Student: An arginine stands out on one loop of this target, the AMP-binding enzyme C-terminal domain-containing protein from Endopterygota.

The target sequence is: MAASTRAVSPTELENLILEIEGIIDAAVVGVPDDLAGEVPRAYVVTKPGQNLNEEDIQKFVSSKVTHYKKLAGGVKFINSIPRNPSGKILRNELKIQHS

The starting design, an 87-residue minibinder, is: GLDVSRLKFPGYNLIPGEGGERLALFKVKDKERPVFYDLMVNAETLEPVSAARRDPDGEEEVSEADKRLIYERVREIAPADFEALRQ

Here is the predicted structure of the unmutated complex.
């Protein structure tokens, strides 16, 4: 698999997901994939009462990015994204807590 | 740069602080650029803690002046959210 020349910025995907109505927080991490080495997975937090599912997010992202930037690792809905007090996402904690 | 007239936000999320306080994270969108600002507010005191600019290349902290501008704009357009934080 082509790695560094096709690397995906987590921030780019996170910002794109955040444009979806009803999403208040998003984190993208690399998760293992047998063929690609790593693929992006999104963890999302929605406003209370929102009726979003993975398909909604996948369709939006797919319409905006090239194929290798798609969320091949899936989308998980969680209550909160672990962050330090400066707001930086604790990506390793996220993988451990919501693998 | 920063143009506060272009800012909107989809909401905020509460996260726990180290001292047991609540922190409110506002994800603030620039309507015309692929940029978000992460504004962190102490939910107990309602004072701004930090702000960072996030774009496709990464994230970096903004100046203290820009943090204040973002904070004041968010407070101006989202007074109901600040009322809710007082609860």
């Amino acid at each position: 698999m082509a790695a560094s020349t096709r690397a995906v910025s987590p921030t780019e995907l996170e910002n794109l997901i955040l444009e979806i109505e009803g999403i208040i927080d998003a984190a993208v991490v690399g998760v293992p994939d047998d063929l690609a080495g790593e693929v992006p997975r999104a963890y999302v937090v929605t406003k209370p009462g929102q009726n979003l599912n993975e398909e909604d997010i996948q369709k939006f992202v797919s319409s905006k990015v090239t194929h290798y930037k798609k969320l091949a690792g899936g989308v998980k809905f969680i209550n909160s994204i672990p962050r330090n007090p400066s707001g930086k996402i604790l990506r390793n904690e996220l993988k451990i807590q919501h693998s | 740069g920063l143009d506060v007239s272009r800012l909107k936000f989809p909401g905020y999320n509460l996260i726990p602080g180290e001292g047991g306080e609540r922190l409110a994270l506002f994800k603030v969108k620039d309507k015309e650029r692929p940029v978000f600002y992460d504004l962190m507010v102490n939910a107990e005191t309602l004072e701004p803690v930090s702000a960072a600019r996030r774009d496709p290349d990464g994230e970096e902290e903004v100046s203290e002046a820009d943090k204040r501008l973002i904070y004041e704009r968010v407070r101006e357009i989202a007074p109901a959210d600040f009322e809710a934080l007082r609860q």

How does the design meet that arginine?

Tutor: Target R83 forms a salt bridge with binder D38 and touches binder I15 and L25. On a target helix, N15, L18 and E19 meet binder F36, while E14 and E19 pair with binder R54 and K29, respectively. All structures here are computed, and every verdict on binding comes from their modelled interfaces, with nothing measured.

Student: Each trial alters the current lead, initially the starting design. What does A52N do in trial 1?

Tutor: Predicted binding is about the same, so the lead stays. Unlike alanine, the asparagine on the binder's fourth strand hydrogen-bonds to the backbone of target S86, but binder I15 loses target R83.

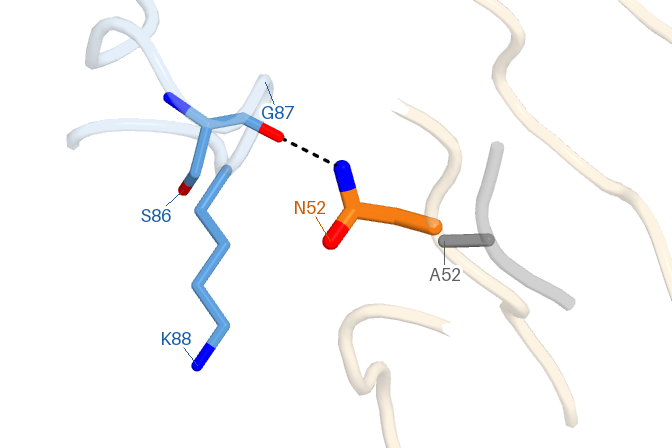
A52N beside target S86, G87 and K88, with the old side chain gray, the new one orange and target residues blue. Dashes in these pictures mark polar contacts in a single prediction; the text goes by what most predictions agree on, which may be fewer bonds.

Student: And A43V in trial 2?

Tutor: It is neither a better nor a poorer predicted binder, and is not kept. Neither side chain at this loop position has a lasting target contact.

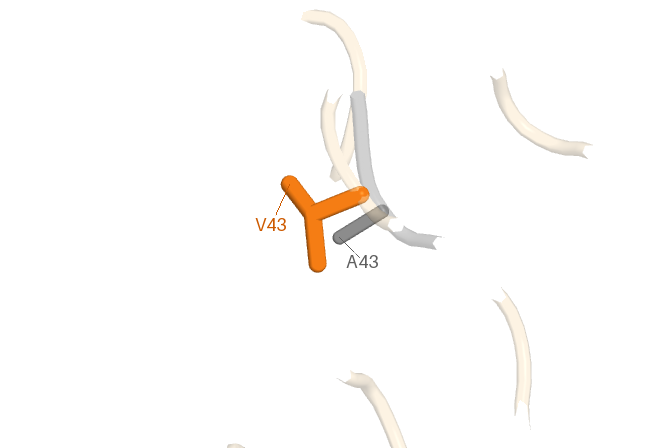
A43V, with no target residue close enough to draw.

Student: Trial 3 is L23R+K29S+F36M+R54L.

Tutor: That is a poorer predicted binder, and it cannot be placed reliably on the target. It removes the side chains bridging to target E14 and E19, the aromatic ring against the helix, and a leucine against target P85. Any of these could matter.

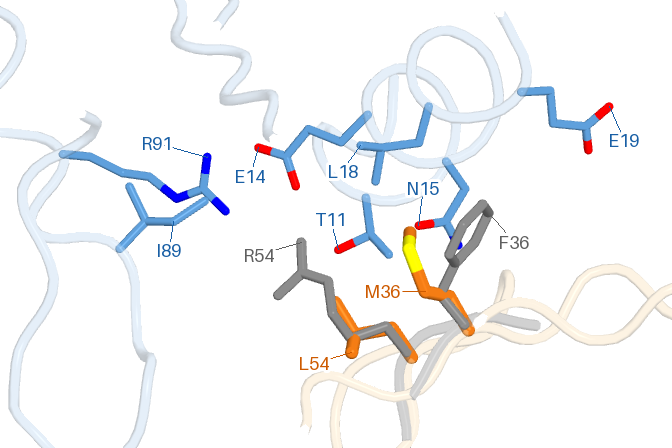
F36M and R54L laid onto the earlier pose, near target E14, N15, L18 and E19.

Student: What about I15V+N42D+A43V+A52N in trial 4?

Tutor: This better predicted binder becomes the current lead. Binder V15 gives up target R83 and only grazes target I81, while binder M40 now meets R83 and binder V49 meets target P85. Binder N52 bonds to the target S86 backbone, and D42 and V43 stay off the interface. A52N and A43V were each neutral alone, so the gain may come from the other substitutions or the combination.

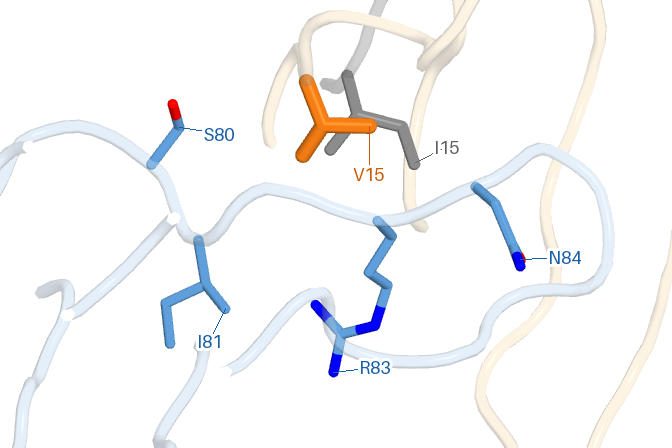
I15V near target S80, I81, R83 and N84.

Student: Trial 5 tries L23Y+K29E+F36R+R54N.

Tutor: The result is a far poorer predicted binder, with no trustworthy pose. In the lead's arrangement, binder E29 would face target E19, acid against acid, and binder R36 would put a charge beside hydrophobic target L18. Binder N54 also cannot form a salt bridge with target E14. These are plausible causes, but none is isolated.

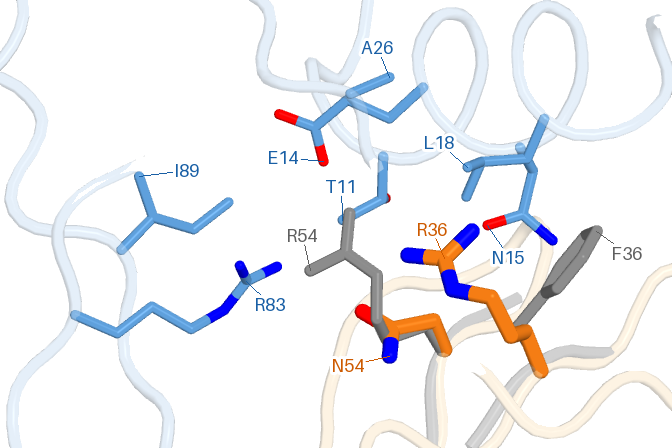
F36R and R54N laid onto the earlier pose, near target E14, N15, L18 and R83.

Student: How does E18M fare in trial 6?

Tutor: It is a comparable predicted binder, so the lead stands. The binder's loop glutamate lies against target N84 and L90, and methionine keeps neither contact, which suggests they contribute little.

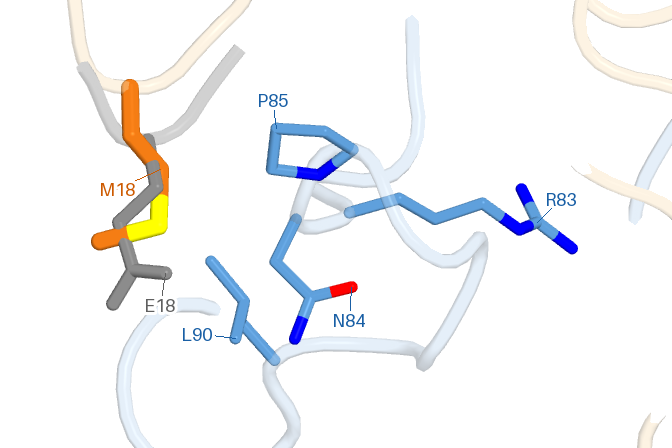
E18M near target R83, N84, P85 and L90.

Student: Trial 7 combines F36Y+M40N+D55N+P56Y.

Tutor: It is a much poorer predicted binder, without a dependable placement. In the lead, binder M40 rests against target R83, and binder D55 and P56 make backbone hydrogen bonds at the start of the target helix, around T11 and E12. Disturbing these, or adding a hydroxyl to binder F36, could be responsible.

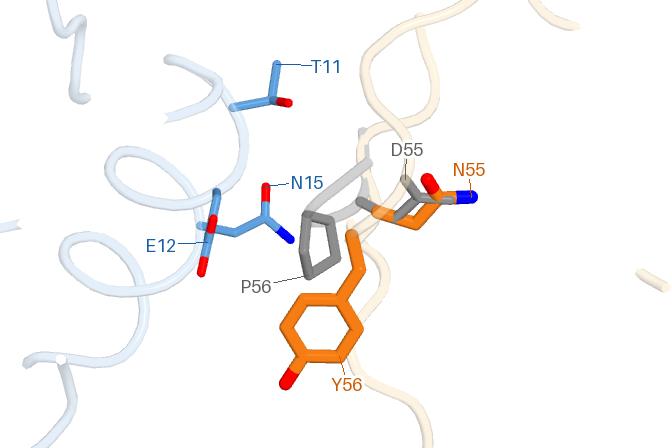
P56Y and D55N laid onto the earlier pose, near target T11, E12 and N15.

Student: And P10E+N13H+N52D+E59W in trial 8?

Tutor: A far poorer predicted binder results, and its position is uncertain. In the lead, binder N13 and N52 hydrogen-bond to the backbone at target N79 and S86. Histidine has a different shape, and aspartate cannot donate to a backbone carbonyl, so those bonds may suffer, though the other substitutions remain suspects.

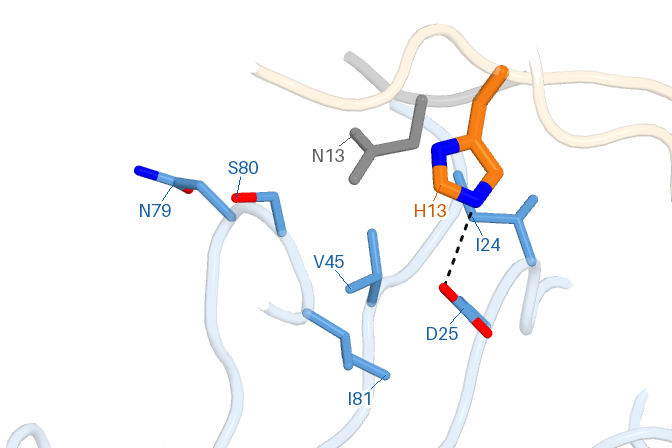
N13H near target I24, D25, N79 and S80.

Student: What comes of D38E+N52V+E59A in trial 9?

Tutor: It is a much poorer predicted binder. Binder E38 still pairs with target R83, and A59 removes an acid near target E14. However, binder V52 cannot make the side-chain bond to target S86, binder M40 leaves R83, and binder R54 loses its bridge to E14. Keeping the R83 salt bridge is apparently not enough.

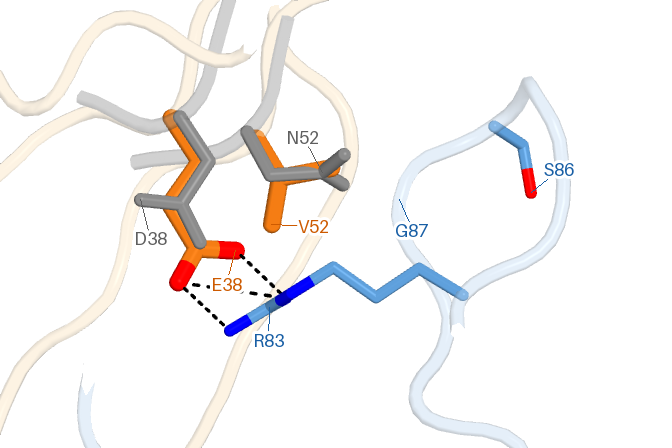
D38E and N52V near target R83, S86 and G87.

Student: Trial 10 is P10A alone.

Tutor: It is a better predicted binder and takes over as the current lead. Both residues bond through their backbone to target K47, so the contacts don't explain the gain. Perhaps the binder's first strand settles more easily without proline's constraint.

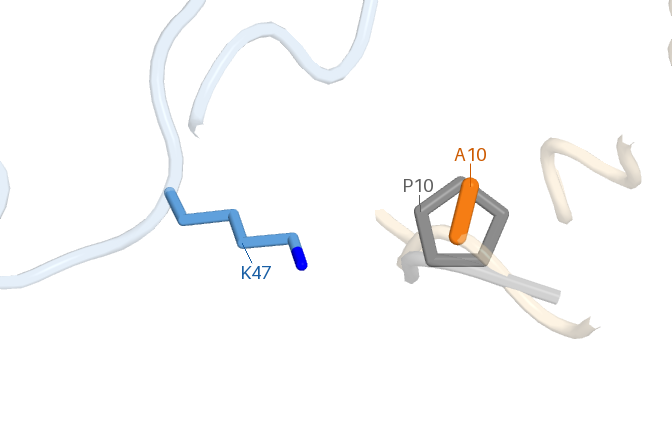
P10A beside target K47.

Student: Trial 11 brings L14F+E18Y+D55N+G58P.

Tutor: That makes a far poorer predicted binder, which sits differently on the target. Binder F14 and Y18 find no stable partner, and P58 loses the backbone bond that glycine made to target T11. Proline is rigid and lacks a backbone NH, which might contribute.

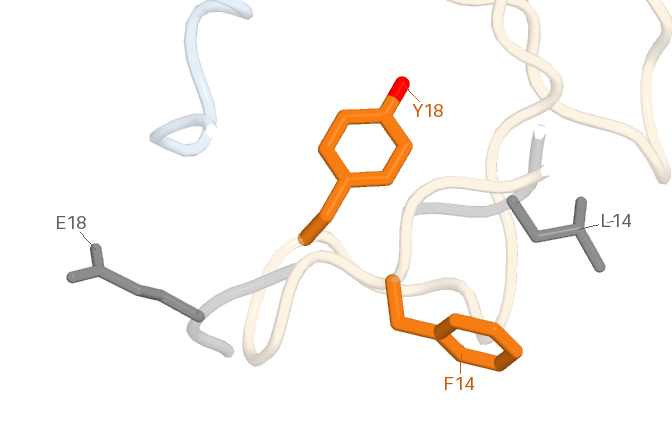
E18Y and L14F, with the old binder laid onto the new pose and no target residue close enough to draw.

Student: What about A10G+E21N+K29F in trial 12?

Tutor: This is a much poorer predicted binder, with an altered pose. Binder F29 reaches target N15 and L18 but forfeits the salt bridge to target E19. Binder G10 loses the bond to target K47, and binder K27 its bridge to target D25. The added hydrophobic contact seems not to compensate.

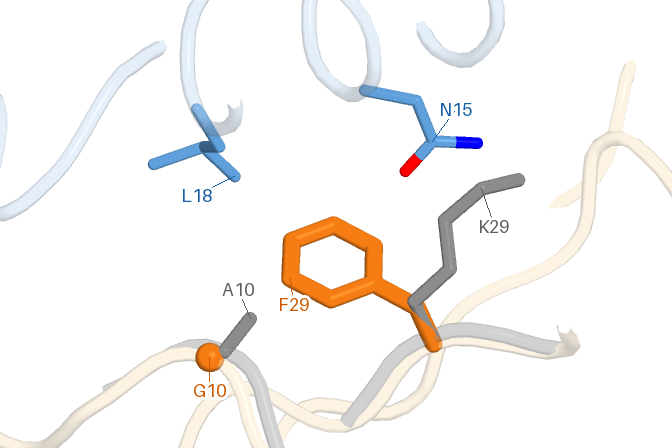
K29F and A10G, with the old binder laid onto the new pose, and target N15 and L18 drawn.

Student: And L23H in trial 13?

Tutor: Histidine gives a poorer predicted binder. The leucine, on the binder's second strand, only brushes target P85, yet replacing it loses that touch and binder V49's contact with P85 too. Leucine may support a nonpolar seat for the proline, consistent with the earlier setbacks that included arginine or tyrosine here.

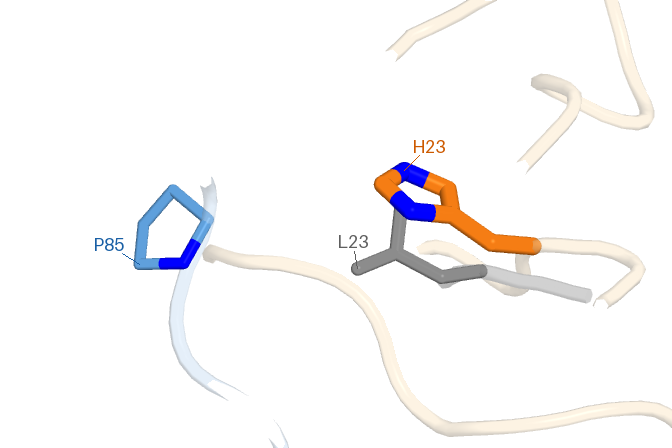
L23H beside target P85.

Student: Trial 14 is Y12R+K27E+S50P+E59R.

Tutor: It is a far poorer predicted binder, with no convincing placement. K27E turns the salt-bridge partner of target D25 into a like charge, and S50P removes the hydroxyl that bonds to the backbone of target P85 and S86. Either could hurt, as could the new arginines.

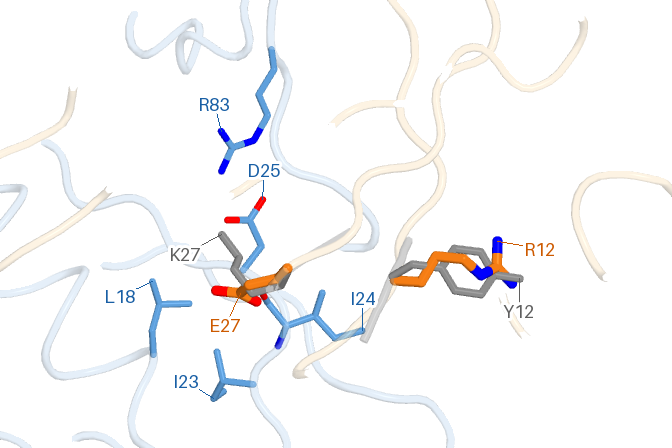
K27E and Y12R laid onto the earlier pose, near target L18, I24, D25 and R83.

Student: How does E18D+E21A+F36L+P56K do in trial 15?

Tutor: It comes out a poorer predicted binder. Binder L36 touches target L18 but no longer E19, and binder K29 loses its bridge to E19. Binder K56 bonds through its backbone to target S9 instead of T11 and E12. The hold on the helix looks weaker, though no single substitution can be blamed.

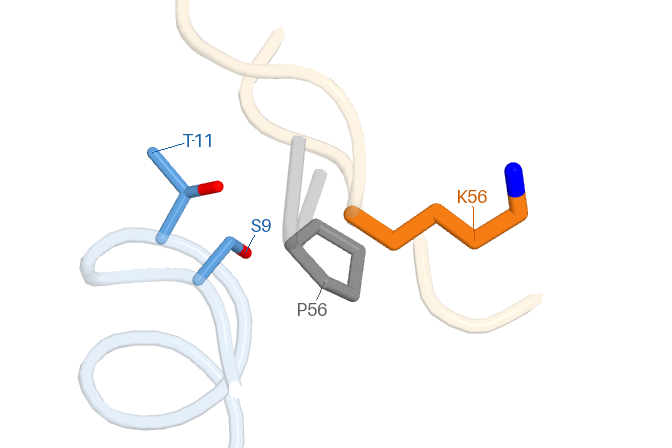
P56K, with the old binder laid onto the new pose, near target S9 and T11.

Student: And Y12P in trial 16?

Tutor: That alone makes a far poorer predicted binder. The tyrosine only skims target I24, but distant contacts vanish too, including binder P34's backbone bond to target N15. Tyrosine may support the binder's own sheet, a role for which proline is poorly suited.

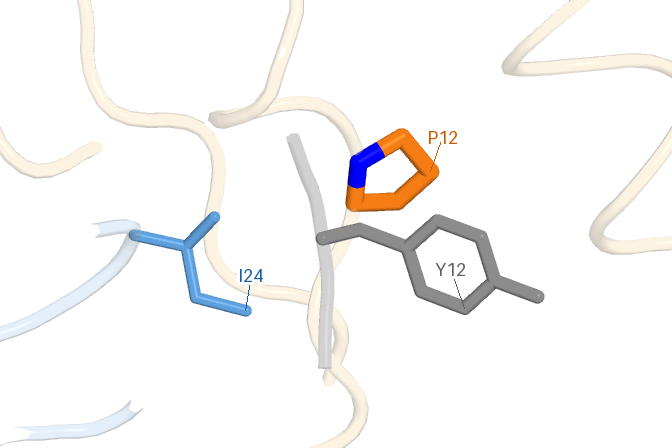
Y12P beside target I24.

Student: Trial 17 combines K8R+A10I+G19R.

Tutor: It is a better predicted binder and becomes the current lead. Binder I10 keeps the backbone bond to target K47, neither arginine engages the target, and binder N13 loses contact with target I24. The contacts don't account for the improvement. Isoleucine generally suits strands, but its effect is not isolated.

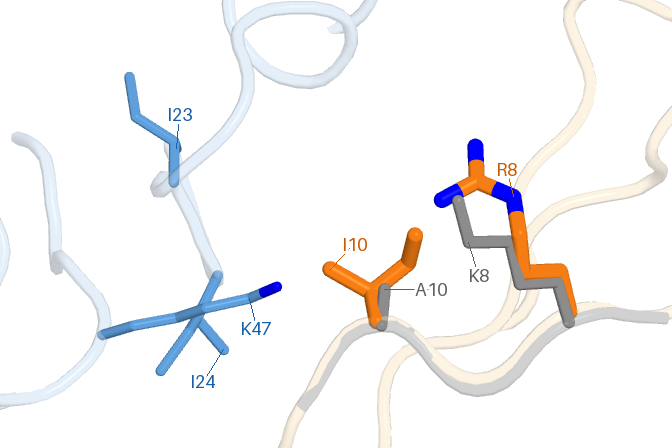
A10I and K8R near target I23, I24 and K47.

Student: What does P56R do in trial 18?

Tutor: It is an equivalent predicted binder, so the lead is unchanged. Arginine keeps the loop's backbone bonds to target T11 and E12 and adds a salt bridge to E12, while losing target N15. The backbone bonds may matter more here than the extra charge pair.

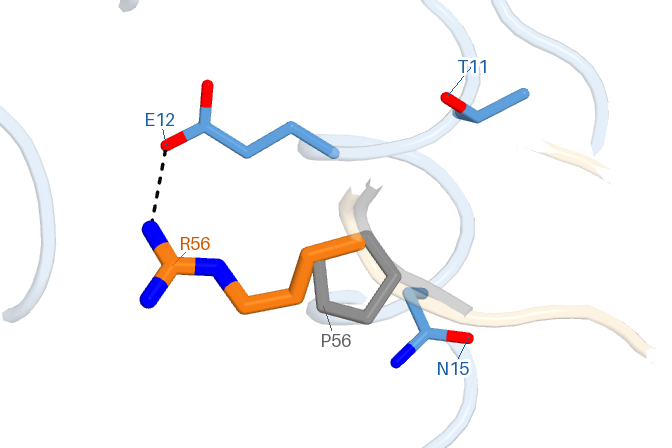
P56R near target T11, E12 and N15.

Student: Trial 19 is E18P+F36M+N52D+D57E.

Tutor: This variant is a much poorer predicted binder. Binder M36 misses target E19, D52 loses the bond to target S86, and P18 only grazes the target's R83 loop. The binder's first strand also loses its bonds to target K47 and N79, so the damage seems distributed.

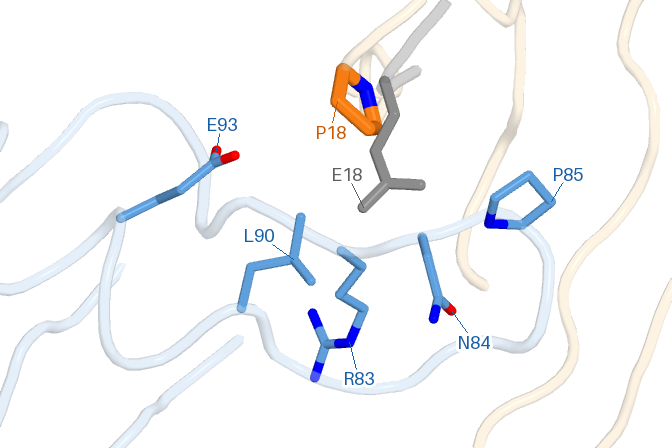
E18P near target R83, N84, P85 and L90.

Student: Which design is best overall?

Tutor: The one from trial 17, carrying K8R+P10I+I15V+G19R+N42D+A43V+A52N. It is a far better predicted binder than the start, with a confidently modelled interface.

Its sequence is: GLDVSRLRFIGYNLVPGERGERLALFKVKDKERPVFYDLMVDVETLEPVSANRRDPDGEEEVSEADKRLIYERVREIAPADFEALRQ

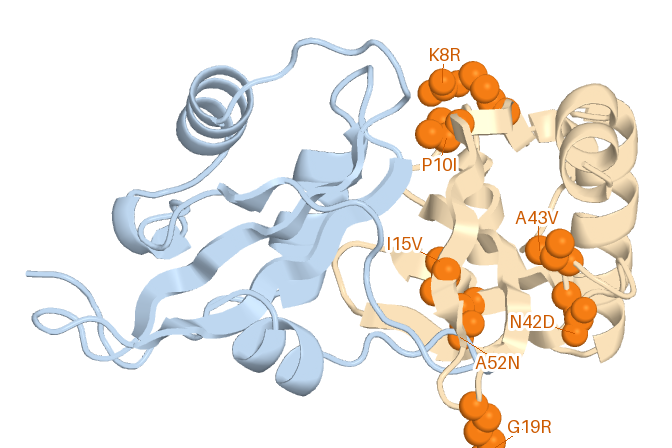
The final complex, with the target pale blue, the binder pale orange and side chains that differ from the start as orange spheres.

Student: What does this target want from a binder?

Tutor: The predictions favor complementary charges, with binder D38, K27, K29 and R54 facing target R83, D25, E19 and E14, respectively. They favor hydrophobic side chains alongside: binder F36 on the helix, L25 and M40 at target R83, and L23 and V49 near target P85. Small polar side chains at binder positions 13, 50 and 52 suit the target's loop backbone, while the binder's own backbone at 10, 56 and 58 holds target K47, T11 and E12. Many of these preferences rest on contacts or grouped substitutions, so their individual weight is uncertain.

The clearest things to avoid are proline at binder position 12 and histidine at 23, and alanine is favored over proline at 10. Reversing the paired charges or replacing binder F36 also looks risky, and an extra hydrogen bond or salt bridge alone need not improve predicted binding.